# Side-chain edits at the interface between an antibody Fv and a Sebaldella polyketide cyclase/dehydrase

Target, a polyketide cyclase/dehydrase from Sebaldella: MWTYIHEKECNIDIDRLWDLYSNVENWKLWDEEVGSISIDGKFTAGTKGVMTMTGQEPMNFTLTTVEEKKCFIDETVIEPLNVSIIVGHFIEKKTNDRFFLRHSVIIKGENADMVAEQIGESFTVDIPDSMEKLIKLSSKG

Starting antibody Fv: VH: EVQLVESGGGLVQPGGSLRLSCAASGFLLLVFNMHWVRQAPGKGLEWVGALNFNENRRYNSNLKSRFTISRDTSKNTVYLQMNSLRAEDTAVYYCARSKGGRSYPYFDYWGQGTLVTVSS VL: DIQMTQSPSSLSASVGDRVTITCRASESIRNALSWYQQKPGKAPKLLIYNANNLYSGVPSRFSGSGSGTDFTLTISSLQPEDFATYYCKQDYSVPRTFGQGTKVEIK

The predicted pose of the binder on its target:
Amino acid sequence: MWTYIHEKECNIDIDRLWDLYSNVENWKLWDEEVGSISIDGKFTAGTKGVMTMTGQEPMNFTLTTVEEKKCFIDETVIEPLNVSIIVGHFIEKKTNDRFFLRHSVIIKGENADMVAEQIGESFTVDIPDSMEKLIKLSSKG
Amino acid sequence: EVQLVESGGGLVQPGGSLRLSCAASGFLLLVFNMHWVRQAPGKGLEWVGALNFNENRRYNSNLKSRFTISRDTSKNTVYLQMNSLRAEDTAVYYCARSKGGRSYPYFDYWGQGTLVTVSS
Amino acid sequence: DIQMTQSPSSLSASVGDRVTITCRASESIRNALSWYQQKPGKAPKLLIYNANNLYSGVPSRFSGSGSGTDFTLTISSLQPEDFATYYCKQDYSVPRTFGQGTKVEIK
Repeated sequence: MWTYIHEKECNIDIDRLWDLYSNVENWKLWDEEVGSISIDGKFTAGTKGVMTMTGQEPMNFTLTTVEEKKCFIDETVIEPLNVSIIVGHFIEKKTNDRFFLRHSVIIKGENADMVAEQIGESFTVDIPDSMEKLIKLSSKG
Repeated sequence: EVQLVESGGGLVQPGGSLRLSCAASGFLLLVFNMHWVRQAPGKGLEWVGALNFNENRRYNSNLKSRFTISRDTSKNTVYLQMNSLRAEDTAVYYCARSKGGRSYPYFDYWGQGTLVTVSS
Repeated sequence: DIQMTQSPSSLSASVGDRVTITCRASESIRNALSWYQQKPGKAPKLLIYNANNLYSGVPSRFSGSGSGTDFTLTISSLQPEDFATYYCKQDYSVPRTFGQGTKVEIK
């Protein structure tokens, strides 16, 4: 099992932050590499989606966990390798407007270490920049 | 060590068919996008198509009715099936790879190519 | 389809010269551009990705610049092993498209 975590203490409006997460059309505002994204229902656990990164082909994902204003987790499965790529988004409240924001990538399954060696960087390299944009867009003014 | 080795090229008559192979070693084929690129004698590079790690296939629109890309993961090999071949399909055919995920799909490794000649 | 236009089509230069090759995209591709070197009878090799990132093992005399529609490959001091044909490729959308190539010859 391979894991990447980036977290940052921030001063944000939780309603704005959650809107940036839960309305998937907003993802391109904080994750510049998202070309398009759609989900086949509401932003709830079990909903499936398709995301297309710049220059890449569409990828299927499933929202596996959605807890409003606390977290959401999505999963992409590479079935022939029995490997899952799990992307977590967590909000830990400290005070009314002070939070820890955490994004994580977990690659797990039988070939996880080999898969992570080959593609782990490509899934994680821009996470710090994306989180800075997300925090800026959700800052209290 | 990453290697890509193309094979299956040769002389074929117009209207014929040919299957090219690209044997990959040093990496897991399923986590990369695999591309075919061709180069006619004395000409530039033309993208033929790709088989992506999420199983999507894309083709140059001029070729998609005649060319099919497939793979055999047990052999770590990608194939280009070419049908209804024409003289204009004469070229060296290369396979190349790009990373999936969030990287731009630049081609970091190429095979050495296999020559296809379509001639009466 | 995004058209890639290289300039010049060919050039002659001496060892030690600074060589500049340009590539123009028909629409913005941000920084999704890669450069390749191809010697006669050989497969292309990656030099530059993301417009300005030097690929591992490529000599530091190669550099790339630009964004949007206009891109440049520079060889700061041409060496005998650098005469080859150079191609740009947009990495932004399907179909993948290459420039027509620039042949660099030693004078």

The site included an acidic loop (Asp31, Glu32, Glu33) and a second loop, Thr54 to Pro58, flanked by the strand residues Met53 and Met59. Ile78, on a strand, formed a largely hydrophobic surface with the helical residues Pro80, Leu81, Met114, Val115, Ile119 and Phe123. Gln118, Ser122 and Asp126 added polar groups.

Binder residues carry the prefix HC (heavy chain) or LC (light chain), and residues without a prefix belong to the target. Numbering is sequential along each chain and follows no antibody scheme. Each round edited the best design so far, called the reference, and was judged against it. All structures and outcomes here are a model's predictions, plausible but untested by experiment.

## The Thr54–Pro58 loop and its surroundings

Round 1 combined HC P105K in CDR-H3 with LC D91T in CDR-L3. HC Pro105 had rested against Gly55, which LC Asp91 only grazed. Predicted binding of this variant was weaker than that of the reference, here the starting design.

HC Lys105 formed a salt bridge with Glu33, LC Thr91 made no lasting contact, and the Fv shifted on the target. CDR-H3 gained contacts with Ile119 and Ser122, while CDR-H1 lost contacts with Gln56, Pro80 and Val115. The new ion pair apparently did not repay the rearrangement, although the two edits' effects were not separated.

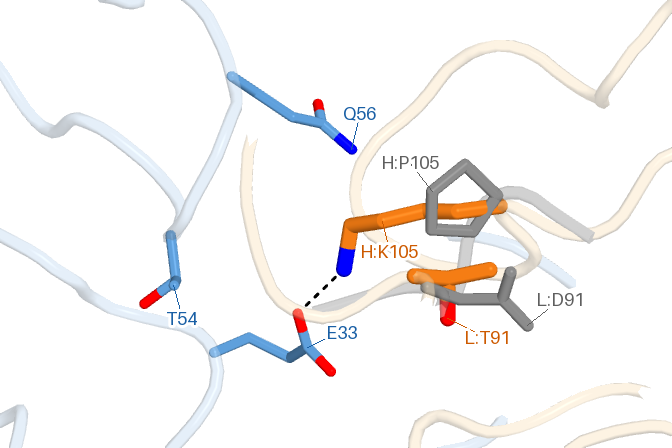
HC P105K and LC D91T near target Glu33, Thr54 and Gln56, with the old binder laid onto the new pose; in the close-ups, old side chains are gray, new ones orange and target residues blue. Dashes in these pictures mark polar contacts in a single prediction; a bond that most other predictions lack is treated as absent in the text.

Round 2 introduced LC Y92D. The tyrosine had packed against Thr54 and shared a backbone-to-backbone hydrogen bond with Gly55. The change was predicted to hurt binding severely. LC Asp92 kept the hydrogen bond but lost the packing. The ring's cover over Thr54 therefore seemed important, and a carboxylate may also have been unwelcome at so acidic a site.

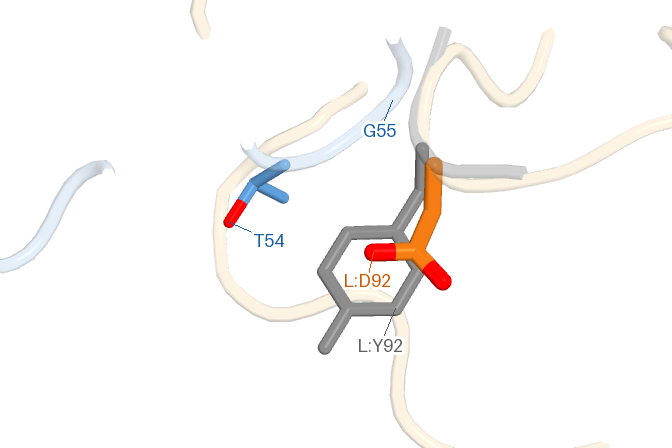
LC Y92D beside target Thr54 and Gly55.

Round 3 made HC L30A, shortening a CDR-H1 leucine that lay against Pro80 and Leu81. The variant was modelled to bind about as strongly as the reference and was not kept. HC Ala30 still reached Leu81 but not Pro80. Elsewhere, HC Asn56 gained a hydrogen bond to the Pro58 backbone and HC Tyr104 left Glu33. The Pro80 contact appeared to be either minor or easily offset.

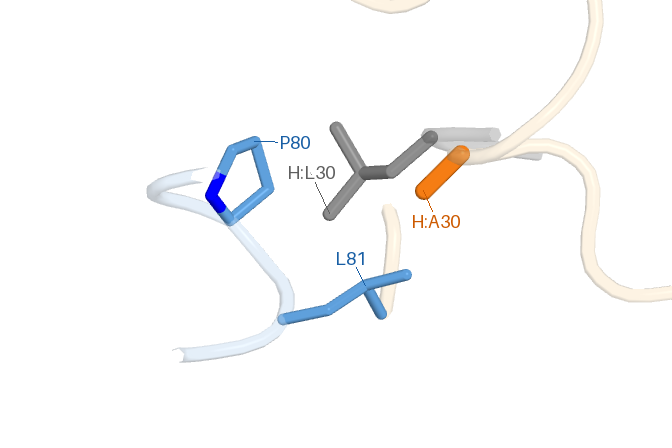
HC L30A with target Pro80 and Leu81.

Round 4 reversed a charge with LC R96E, where the arginine had donated a hydrogen bond to the Gly55 backbone. The edit made for a far worse predicted binder. LC Glu96 had no stable contact with the target. A carboxylate cannot donate to a backbone carbonyl, which probably accounted for part of the loss, and repulsion from the acidic site may have added to it.

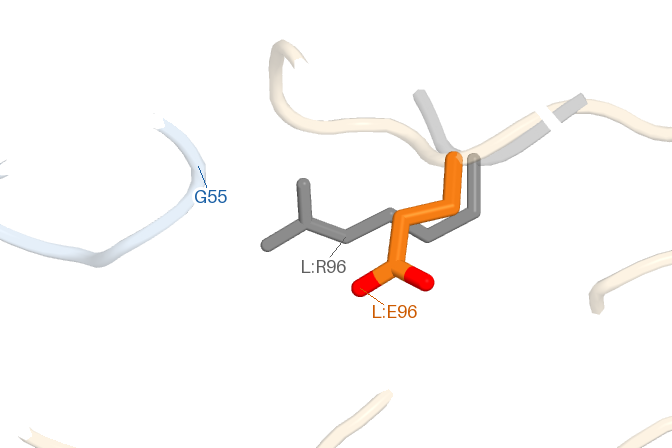
LC R96E with target Gly55.

Round 5 tested HC F53G in CDR-H2, removing a ring that leaned on Met59. Computed binding was weaker than that of the reference. HC Gly53 held no persistent contact, although HC Arg102 gained packing against Asp126. Aromatic rings pair well with methionine, and losing that hydrophobic contact was the likely cost, perhaps along with a looser loop.

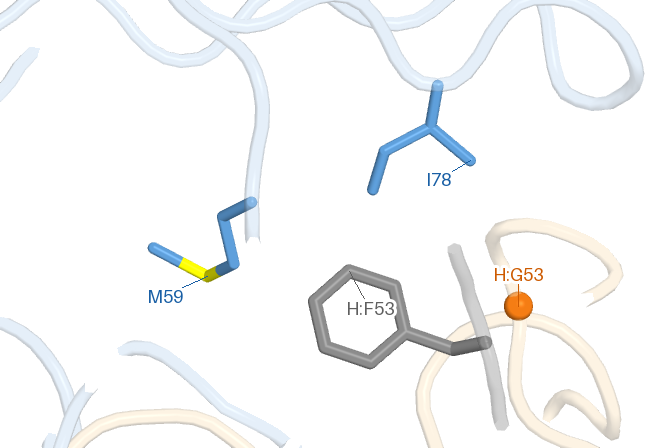
HC F53G near target Met59 and Ile78.

Round 6 paired HC N56A with HC R102G. HC Asn56 had touched Glu57, while HC Arg102 had formed salt bridges with Asp31 and Asp126 and lain against Met53 and Phe123. Together the changes hurt predicted binding.

HC Ala56 still touched Glu57, and HC Asn52 gained a hydrogen bond to it, but HC Gly102 merely brushed Glu33, Ser122 and Phe123. HC Tyr104 and LC Arg30 also lost contacts with Glu33. Removal of the arginine, which suited both acidic and nonpolar neighbours, was a plausible cause, but neither edit was tested alone.

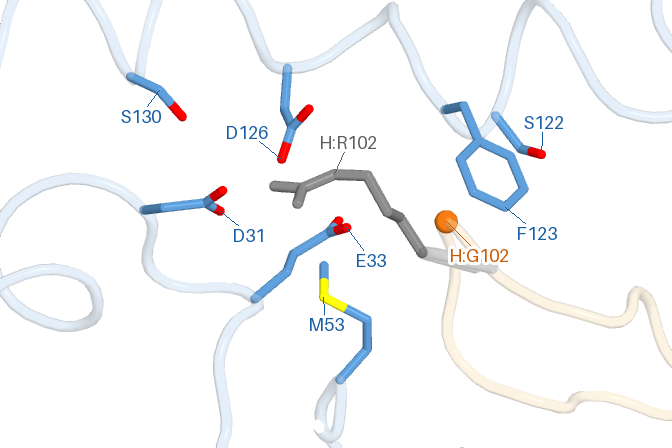
HC R102G among target Asp31, Glu33, Met53, Ser122, Phe123 and Asp126.

Round 7 made the single edit HC P105Q at the proline that sat against Gly55. The variant was predicted to bind far less strongly than the reference. It could not be placed reliably on the target, so no new contacts could be assigned. Proline restricts the backbone and may have held CDR-H3 in a suitable shape, a reading consistent with the shift in round 1.

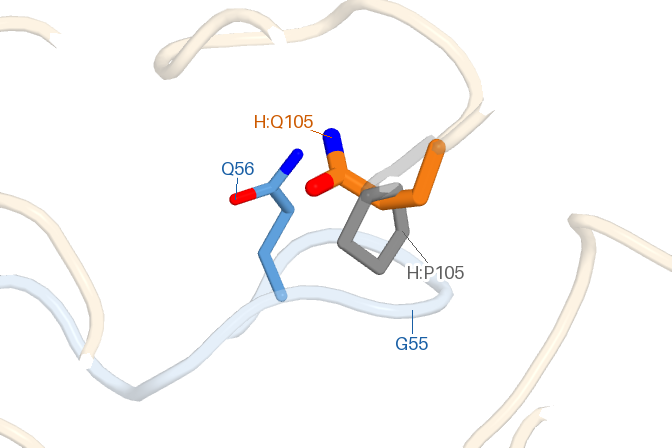
HC P105Q with target Gly55 and Gln56.

## The helical surface and the acidic patch

Round 8, still working from the starting design, combined HC L30G and HC V31H. The leucine had contacted Pro80 and Leu81, and the valine Val115, Gln118 and Ile119. In the model, the pair made for a much worse binder.

HC Gly30 only skimmed Ile78 and Leu81, and HC His31 packed against Ile119 alone. The backbone hydrogen bond from HC Leu28 to Gln118 disappeared, as did the contact of HC Tyr104 with Glu33. Since alanine had been tolerated at HC position 30, glycine's flexibility, a polar imidazole on a nonpolar surface, or both may have been responsible.

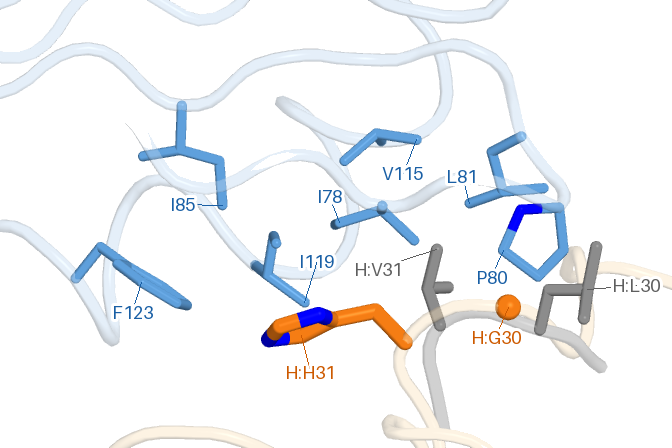
HC V31H and HC L30G facing target Ile78, Pro80, Leu81, Val115 and Ile119.

Round 9 combined HC L28T and HC V31I. HC Leu28 had lain against Leu81 and Met114, with its backbone bonded to Gln118, and HC Val31 against Val115, Gln118 and Ile119. Predicted binding was stronger than that of the reference, and both edits were carried forward.

HC Thr28 kept only Met114, whereas HC Ile31 reached Ile78 as well as Gln118 and Ile119. HC Asn52 gained a hydrogen bond to Glu57, HC Asn56 lost its packing there, and HC Tyr104 and LC Arg30 lost contacts with Glu33. A longer aliphatic side chain may have filled the hydrophobic surface better, though the gain could be assigned only to the pair.

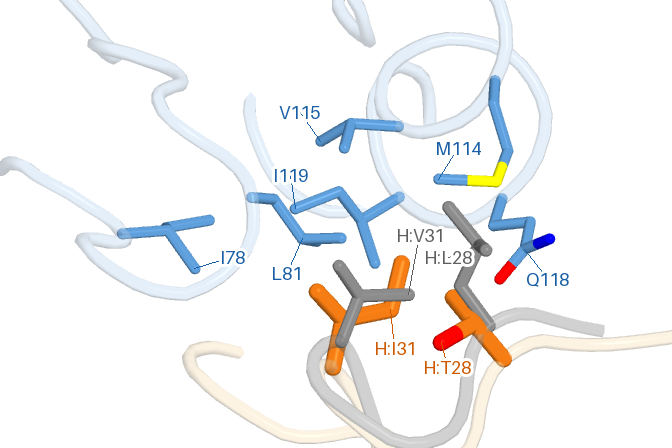
HC V31I and HC L28T with target Ile78, Leu81, Met114, Val115, Gln118 and Ile119.

Round 10 introduced HC G101F at a CDR-H3 glycine that made only glancing contact with Met53, Gln56, Met59 and Phe123. The change helped modelled binding and entered the reference. HC Phe101 nestled against Met59, Ile78, Ile119 and Phe123. HC Thr28 gained a backbone hydrogen bond to Gln118, while HC Arg58 lost packing against Glu57. The ring probably occupied a hydrophobic hollow that glycine had left empty, burying nonpolar surface on both partners.

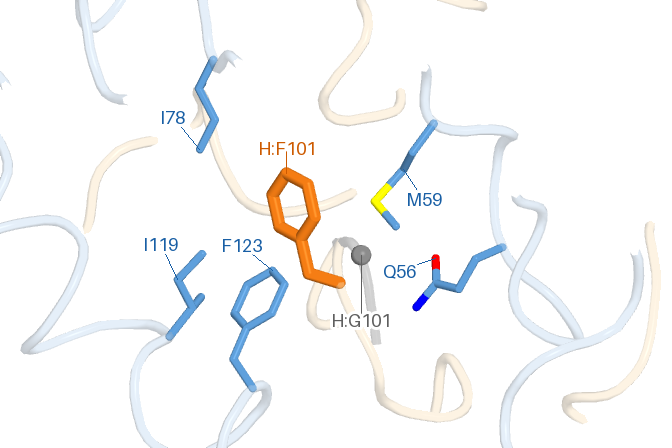
HC G101F with target Gln56, Met59, Ile78, Ile119 and Phe123.

Round 11 tested HC S103K, where the serine's only contact had been a hydrogen bond from its backbone to Gln56. The variant was computed to bind more strongly than the reference and replaced it.

HC Lys103 kept that bond, added a backbone hydrogen bond to Glu33, formed salt bridges with Glu33 and Asp126, and lay along Ser122. HC Arg102 also gained a salt bridge with Glu33. A long, positively charged side chain seemed well matched to carboxylates that serine could not reach.

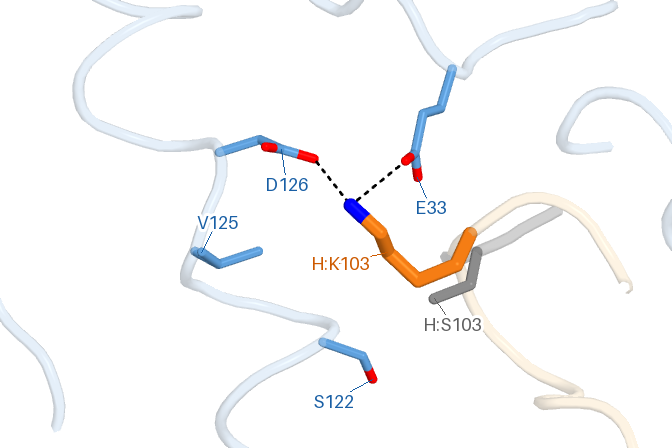
HC S103K with target Glu33, Ser122, Val125 and Asp126.

Round 12 paired HC I31L with LC Y55E in CDR-L2. HC Ile31 by then touched Ile78, Val115, Gln118 and Ile119, while LC Tyr55 had no consistent target contact. The two edits made for a better predicted binder, which became the reference.

HC Leu31 exchanged Ile78 for Leu81 and kept its other partners, and LC Glu55 did not engage the target. HC Arg102 gained a backbone hydrogen bond to Gln56, and HC Asn52 lost its bond to Glu57. Leucine's branching may have suited the helical surface, but an indirect effect of the LC edit could not be excluded.

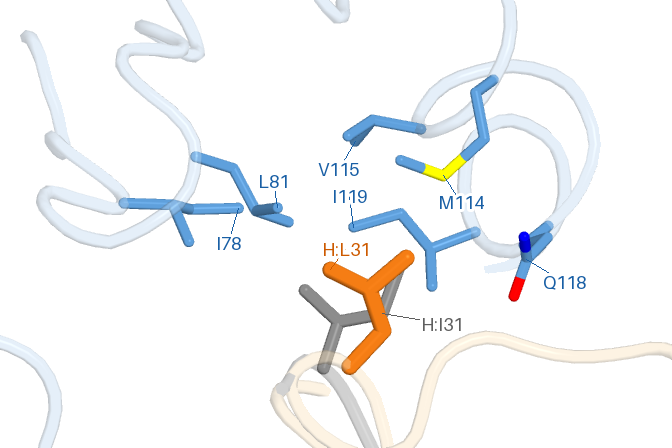
HC I31L with target Ile78, Leu81, Met114, Val115, Gln118 and Ile119.

## Loop contacts around Glu32, Gly55 and Glu57

Round 13 combined HC F27M with LC R96Y. HC Phe27 had scarcely reached Gln118, and LC Arg96 had hydrogen-bonded to the Gly55 backbone. Modelled binding was far weaker than that of the reference. HC Met27 remained marginal and LC Tyr96 made no lasting contact, while HC Asn56 regained packing against Glu57. The edits were not separated, but together with round 4 the result suggested that losing the arginine was costly even without charge reversal.

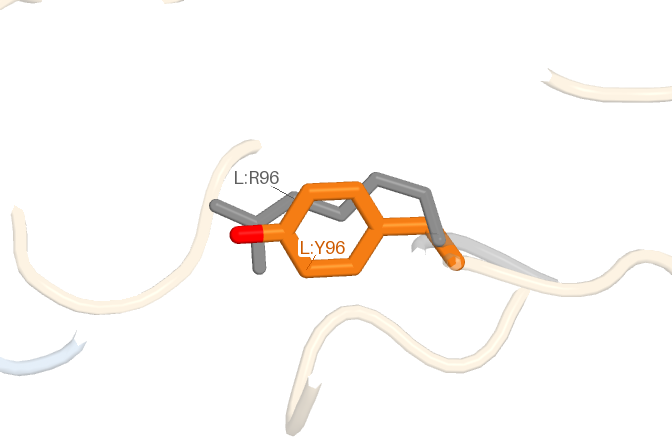
LC R96Y, with the old binder laid onto the new pose and no target residue close enough to be drawn.

Round 14 made LC R30I in CDR-L1, replacing an arginine that hydrogen-bonded to Thr54 and the Glu32 backbone. The change was roughly neutral for predicted binding and was not retained.

LC Ile30 found no stable partner. HC Arg102 lost Asp31 and Met53 but bridged to Asp126, HC Lys103 bonded to the Glu32 backbone, and the Ile78 contact passed from HC Phe101 to HC Leu31. These adjustments may have compensated, or the original bonds may have contributed little.

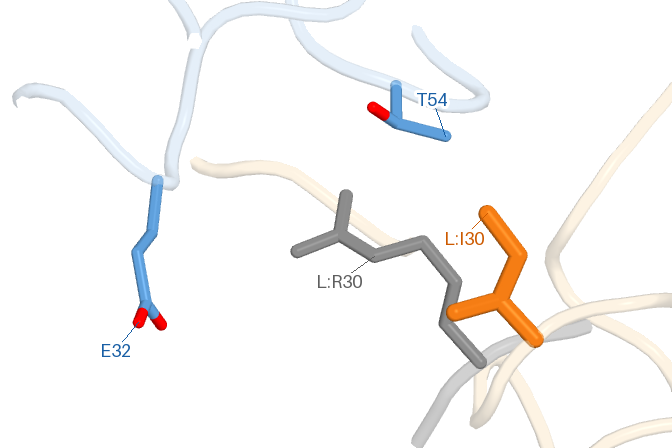
LC R30I near target Glu32 and Thr54.

Round 15 paired HC F32S with HC P105Q, at residues that had packed against Gln118 and Gly55, respectively. The variant was expected to bind far less strongly than the reference. The model gave no trustworthy placement from which to read contacts. HC P105Q alone had done the same in round 7, so it may have sufficed here, leaving the effect of HC F32S unknown.

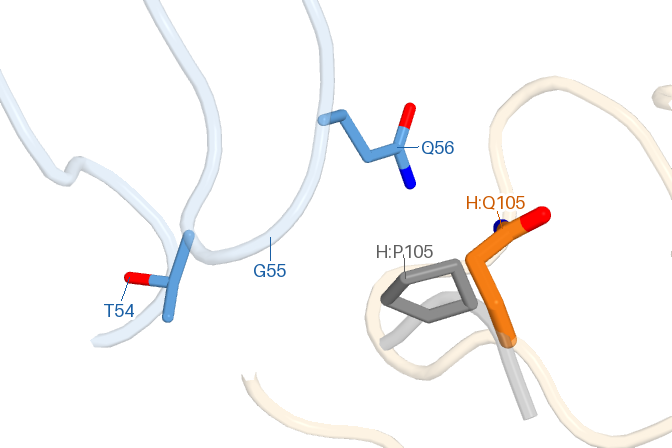
HC P105Q with target Thr54, Gly55 and Gln56.

Round 16 introduced HC N56H at an asparagine that now hydrogen-bonded to Glu57. The edit made for an essentially unchanged binder in the prediction, and the reference stood. HC His56 kept the hydrogen bond and added packing against the same residue. Histidine apparently filled the same polar role, with little benefit from its extra surface.

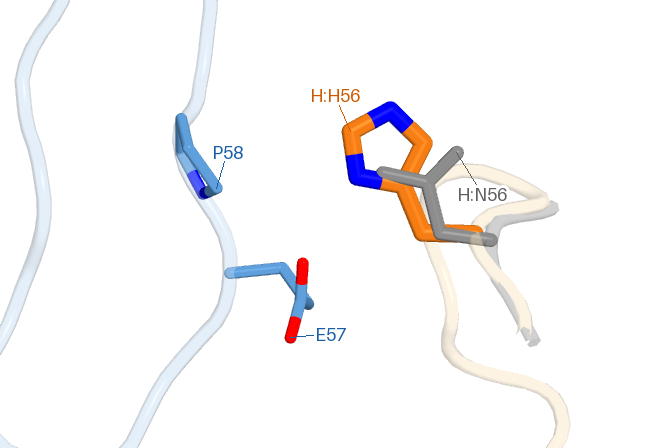
HC N56H beside target Glu57 and Pro58.

Round 17 combined HC N33Y and HC R58H. HC Asn33 had hydrogen-bonded to Gln56, and HC Arg58 had lain against Glu57 in a salt bridge. Computed binding was weaker than that of the reference.

HC Tyr33 packed against Gln56 and Glu57 and bonded to the Glu57 backbone. HC His58 made only a hydrogen bond to Glu57, and HC Asn54 lost its own. The new packing probably failed to offset the lost salt bridge and hydrogen bonds, although each edit's share was unresolved.

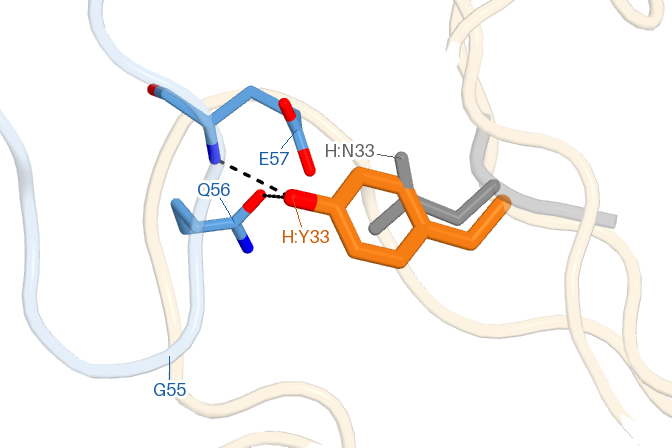
HC N33Y with target Gly55, Gln56 and Glu57.

## The whole interface

The best design overall came from round 12 and was predicted to bind far better than the start. It carried HC L28T, HC V31L, HC G101F, HC S103K and LC Y55E.

Final Fv: VH: EVQLVESGGGLVQPGGSLRLSCAASGFTLLLFNMHWVRQAPGKGLEWVGALNFNENRRYNSNLKSRFTISRDTSKNTVYLQMNSLRAEDTAVYYCARSKGFRKYPYFDYWGQGTLVTVSS VL: DIQMTQSPSSLSASVGDRVTITCRASESIRNALSWYQQKPGKAPKLLIYNANNLESGVPSRFSGSGSGTDFTLTISSLQPEDFATYYCKQDYSVPRTFGQGTKVEIK

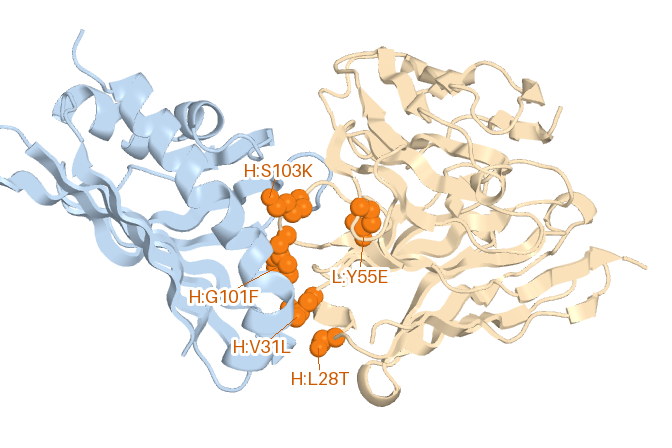
The whole final complex, with the target pale blue, the binder pale orange and side chains that differ from the start as orange spheres.

On the target's hydrophobic surface, the predictions favored an aromatic ring at HC position 101, against Met59, Ile78, Ile119 and Phe123, supported by HC Phe53 on Met59. They also favored leucine or isoleucine at HC position 31, though only paired edits showed this. At the acidic patch they favored long cationic side chains, namely HC Lys103 and probably HC Arg102.

Along the Thr54–Pro58 loop, the predictions favored keeping LC Tyr92, LC Arg96 and HC Pro105 around Thr54 and Gly55 and, less certainly, HC Asn33 and HC Arg58 as polar partners for Gln56 and Glu57. Alanine at HC position 30, histidine at HC position 56 and isoleucine at LC position 30 were tolerated without gain. The changes to avoid were acidic residues at LC positions 92 and 96, replacement of HC Pro105, and glycine in place of large side chains that packed against the target.